Changing a minibinder against an Xre-like antitoxin domain

The starting design is a 67-residue, three-helix minibinder that lays its third helix against the target, an antitoxin Xre-like helix-turn-helix domain-containing protein from Pseudomonadota.

Target: MPVAIQAQDFSKSQCAAGLRTALNILDKWKASSEQACQILRISRSTYTRAKQRDSEWAVGLDFDQMQRISLVLNIHAALRLVFDNPENVYGFPSMENRNEFFNGRAPLDIMAQGDMISLYETFRRIDALRGAQW

Starting design: MSERERVKRELKRALERLEREFNRSGRVSEEVKREFLRRAREFKRESSSEEDYPLSLLIRIFYYLIA

The binder's third helix runs from the target's Asp9 and Phe10, past Ala17 and Thr21, to His76, while Glu19 and Asn23 on its first helix reach the target's Gln14 and Ser13. All structures and effects here are computed, not measured. Each design is compared with the parent, the best design so far, and all changes are in the binder.

Predict the consequence of Y64E for target engagement. Prediction: probably no change. Tyr64 lies against the target's Thr21, Asn24, Ile25 and His76 and hydrogen-bonds to Lys28. Glutamate keeps only Thr21 but forms a salt bridge with the target's Arg80. The parent stays.

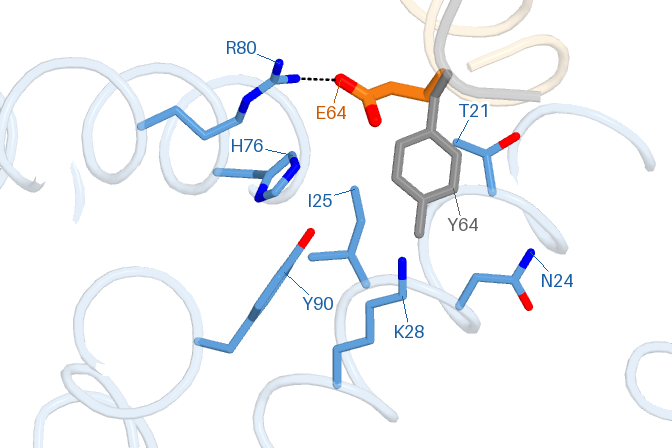
Y64E near the target's Thr21, Lys28 and Arg80, with the old side chain gray, the new one orange and target residues blue. Only one of the repeated predictions is pictured each time, with dashes for its possible hydrogen bonds; a bond that most other predictions lack is treated as absent in the text.

How would you characterise the impact of Y64Q on the bound state? Prediction: it is destabilised. Glutamine also keeps only the target's Thr21, giving up the ring's broad contact with no new partner in return. Tyr64 stays.

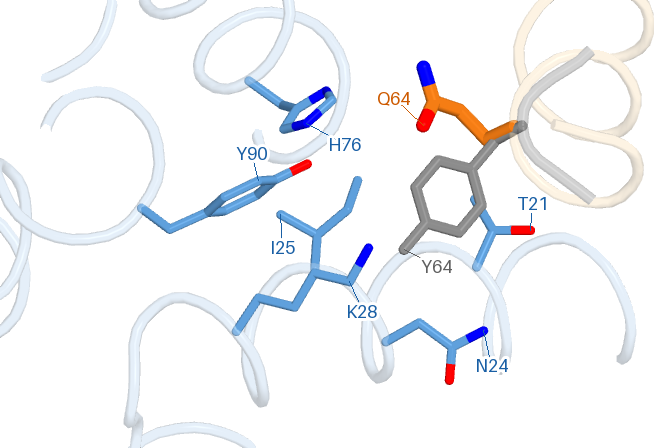
Y64Q near the target's Thr21, Asn24, Ile25 and His76.

Can I order I61V without worrying about losing binding? Prediction: yes, binding should hold steady. Valine is one carbon shorter but still covers the target's small Ala17 and Gly18, which seem content with either branched hydrophobic side chain. The parent keeps Ile61.

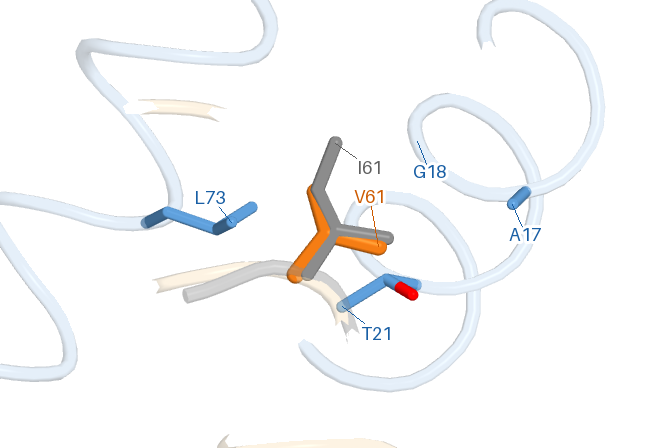
I61V beside the target's Ala17 and Gly18.

What does E19K do to target engagement? Prediction: probably much weaker engagement. Glu19 rests against the target's Gln14 and hydrogen-bonds to it, whereas the lysine design cannot be placed reliably. Lysine reverses the charge and cannot accept a hydrogen bond, either of which may matter.

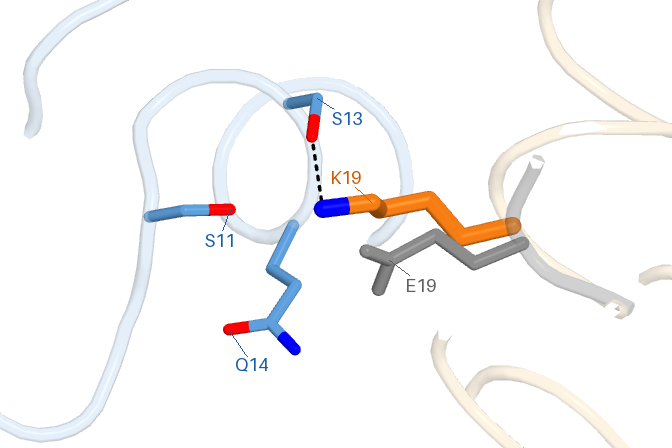
E19K near the target's Ser11, Ser13 and Gln14.

How does E19N/N23L/Y64K affect the bound state? Prediction: it is strongly destabilised. No dependable bound arrangement emerges. The parent's hydrogen bonds to the target's Gln14, Ser13 and Lys28 all come from the replaced side chains, so blame cannot be assigned to one.

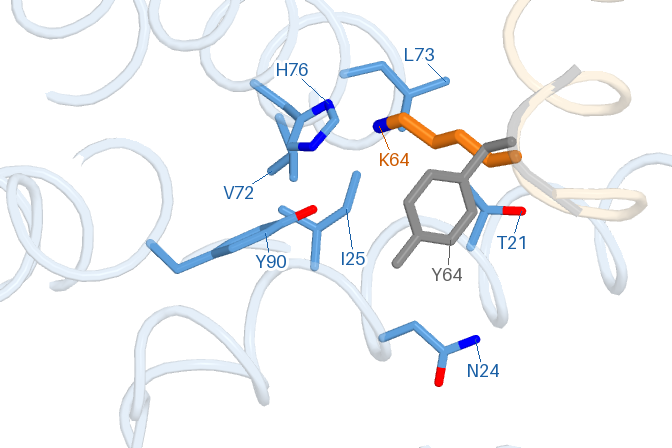
Y64K, laid onto the earlier design's pose, near the target's Thr21, Ile25 and His76.

Can I order Y53D/R60S/Y64T without risking binding? Prediction: no, binding likely drops sharply. The binder's placement becomes uncertain. Small polar residues replace large ones that reached the target's Ser70, Leu73, Asn74 and the patch around Ile25, plausibly stripping too much surface from the third helix.

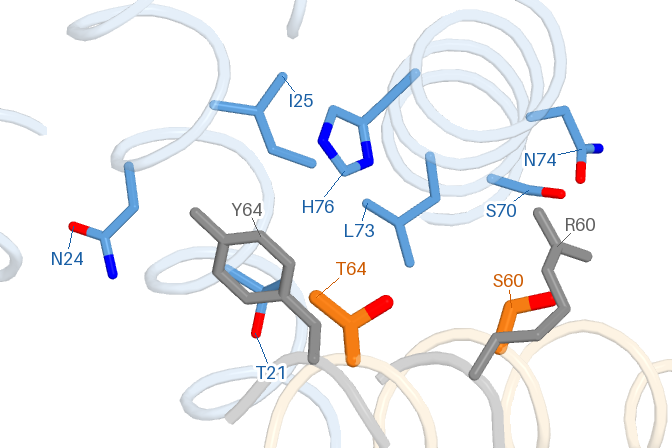
Y64T and R60S near the target's Thr21, Ile25, Leu73 and Asn74.

Predict the consequence of R24H/L57I/R60F for engagement. Prediction: probably much weaker engagement. Ile57 keeps the target's Phe10 and trades Ser70 for Phe63, Met66 and Gln67. Phe60 loses the target's Leu73 and the hydrogen bond to Asn74, His24 loses a glancing contact with Ser55, and Ile61 leaves Ala17. The losses apparently outweigh the gains, though no change is isolated.

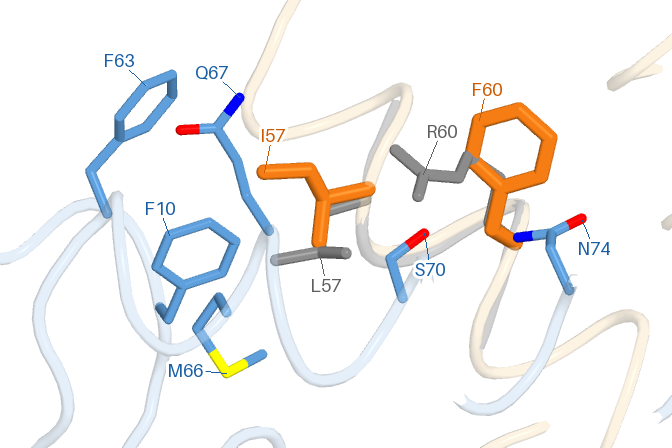
L57I and R60F near the target's Phe10, Met66 and Asn74, with the old binder laid onto the new pose.

How would you characterise the bound state after L58Y? Prediction: it is strongly destabilised. Leu58 fits against the target's Phe10 and Gln14, and with tyrosine no credible complex is found. The larger, polar-tipped ring probably lacks room there.

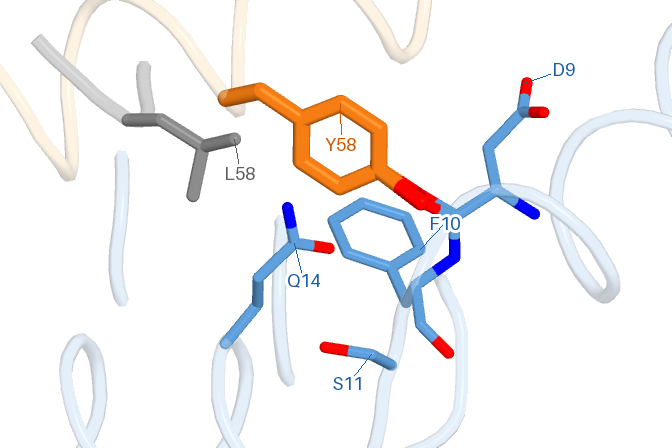
L58Y beside the target's Phe10 and Gln14.

Can I order R60M without worrying about losing binding? Prediction: yes, binding should improve. Methionine keeps arginine's contact with the target's Leu73 and Asn74 but drops the hydrogen bond to Asn74, while Tyr53 gains the target's Ile5. A flexible, uncharged chain may suit the leucine without the cost of partly burying a charge. This design becomes the parent.

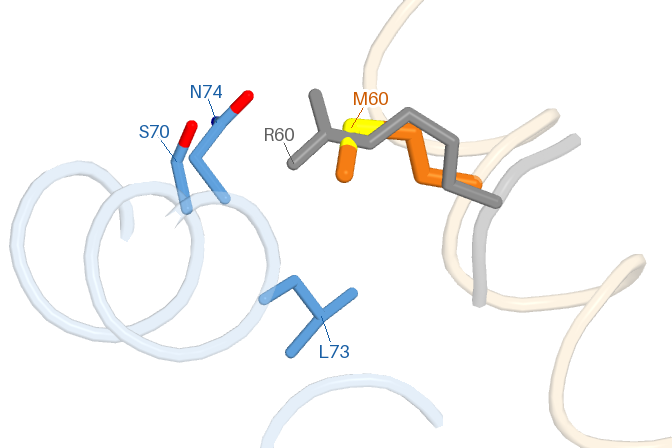
R60M beside the target's Ser70, Leu73 and Asn74.

What does N23R/Y53W/L65I do to engagement? Prediction: probably stronger engagement. Arg23 preserves the hydrogen bond to the target's Ser13. In this parent, Tyr53 touches the target's Val3 and Ile5 and hydrogen-bonds to Gln67 and Ser70; tryptophan instead settles against Phe10, Phe63, Met66 and Gln67. Ile65 only grazes the target's Ala17 and Thr21, Phe62 leaves Ala17, and Ile61 gains Leu73. A large ring on a hydrophobic patch is an attractive explanation, but it is not tested alone. All three changes enter the new parent.

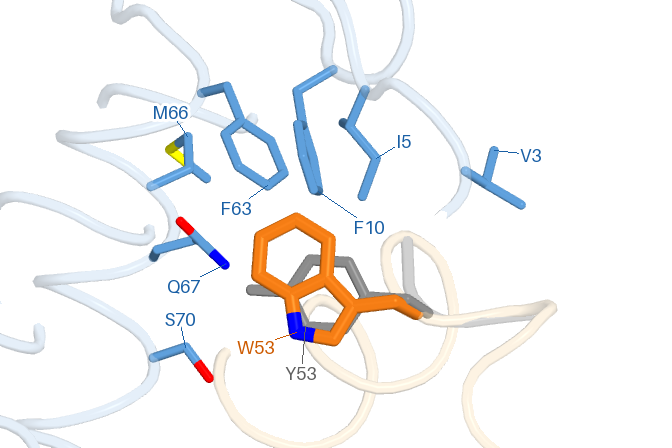
Y53W among the target's Phe10, Phe63, Met66 and Gln67.

How does F22Y affect the bound state? Prediction: it is essentially unaltered. Neither ring makes lasting contact with the target, so the added hydroxyl has little to act on. Phe22 stays.

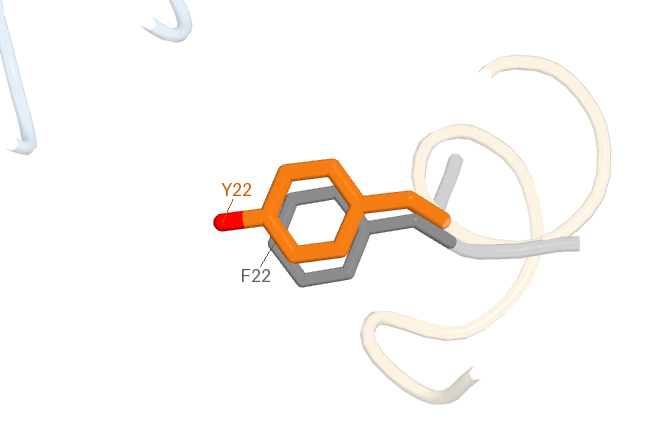
F22Y, with no target residue close enough to draw.

Can I order P54S without risking binding? Prediction: yes, binding should hold steady. Pro54 touches the target's Asp9 and Phe10. Serine keeps only Phe10, suggesting that the proline ring is dispensable, but brings no advantage over the parent.

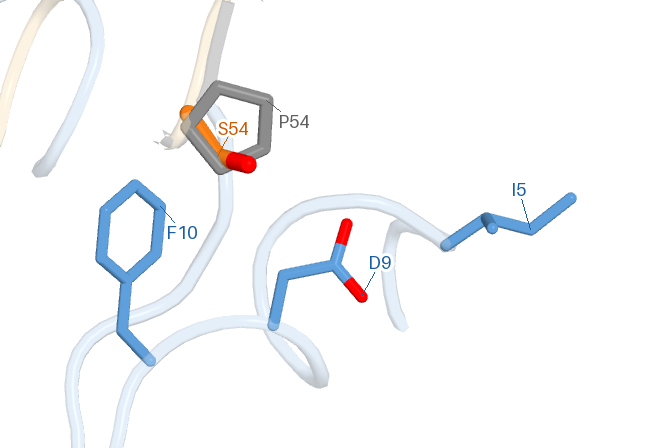
P54S beside the target's Asp9 and Phe10.

Predict the consequence of R45A/S49P/P54S for engagement. Prediction: probably no change. Positions 45 and 49 of the binder lie off the interface. Here Ser54 touches the target's Asp9 and Phe10 and hydrogen-bonds to Asp9. Tyr64 trades its hydrogen bond to the target's Asn24 for bonds to His76 and the Leu73 backbone, while Ile61 leaves Leu73. The exchanges seem to cancel, and the parent stays.

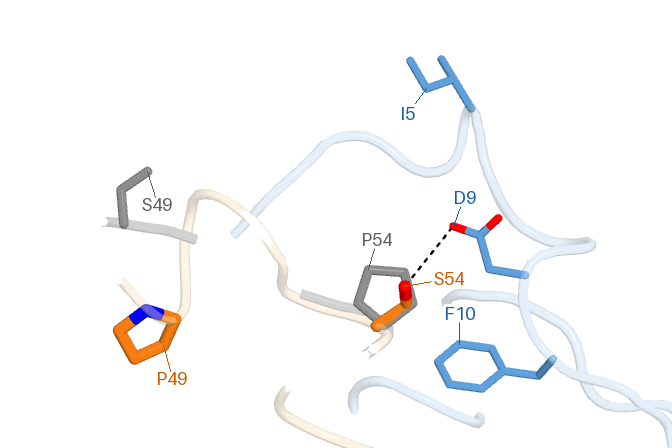
P54S and S49P, with the target's Ile5, Asp9 and Phe10.

How would you characterise the impact of F22Y/R24A/Y64E? Prediction: the bound state is essentially unaltered. The binder's positions 22 and 24 do not engage the target. Glu64 retains only the target's Thr21, this time without a salt bridge, so the contacts do not explain why losing tyrosine is tolerated. Nothing is carried forward.

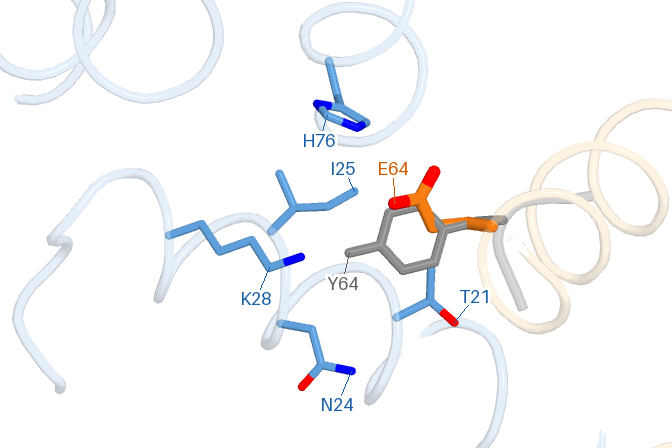
Y64E near the target's Thr21, Asn24, Ile25 and His76.

Can I order R27E/F43L/Y64E without worrying about losing binding? Prediction: no, binding likely drops. Glu64 touches the target's Thr21, hydrogen-bonds to His76 and pairs with Arg80. Since glutamate is tolerated in the other designs that carry it, suspicion falls on R27E or F43L. Neither touches the target, so an indirect effect on the binder's fold is possible but unproven.

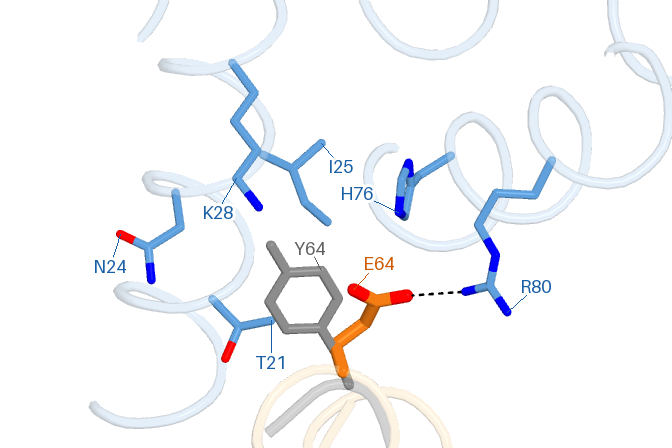
Y64E near the target's Thr21, His76 and Arg80.

What does V7I/S49P/M60Q do to engagement? Prediction: probably no change. The binder's Ile7 and Pro49 are away from the target. Gln60 lies against the target's Leu73 and hydrogen-bonds to Asn74, and Tyr64 again switches its bonds toward Leu73 and His76. Glutamine resembles methionine in reach and neutrality, which may be what this site needs. Met60 stays.

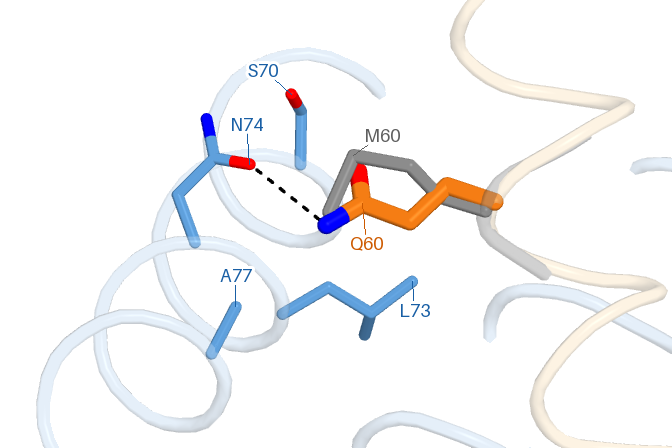
M60Q beside the target's Leu73 and Asn74.

How does E19S/W53I/M60I affect the bound state? Prediction: it is destabilised. The binder shifts. Ile53 keeps only the target's Phe63, Ile60 merely brushes Ser70 and Asn74, and Ile61 leaves Ala17 and Gly18. New hydrogen bonds from Ser19 to the target's Ser13, and from Glu16 to Ser11 and Gln14, apparently cannot replace that hydrophobic contact. The parent stays.

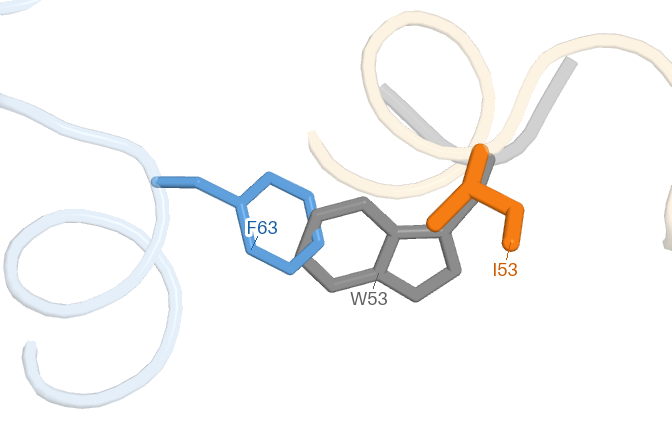
W53I near the target's Phe63, with the old binder laid onto the new pose.

The best design overall carries N23R/Y53W/R60M/L65I. It is predicted to bind far better than the start, with a confidently modelled interface.

Final design: MSERERVKRELKRALERLEREFRRSGRVSEEVKREFLRRAREFKRESSSEEDWPLSLLIMIFYYIIA

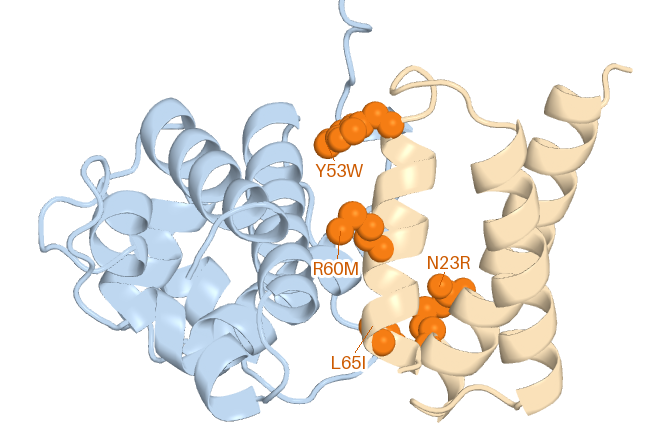
The final complex, with the target pale blue, the binder pale orange and side chains that differ from the start as orange spheres.

The predictions favor a largely hydrophobic third helix. That means a large aromatic at binder position 53 facing the target's Phe10, Phe63 and Met66, leucines at 57 and 58 around Phe10, and isoleucine or valine at 61 over Ala17 and Gly18. Position 60 does best with a flexible, uncharged chain against the target's Leu73: methionine, or perhaps glutamine. Position 64 takes tyrosine or glutamate, and 54 proline or serine. On the first helix, they favor keeping Glu19 for the target's Gln14 and a hydrogen-bonding side chain at 23 for Ser13.

They argue against lysine at 19, tyrosine at 58 and glutamine at 64. Shrinking 53 and 60 together also fares poorly, though only ever alongside another change.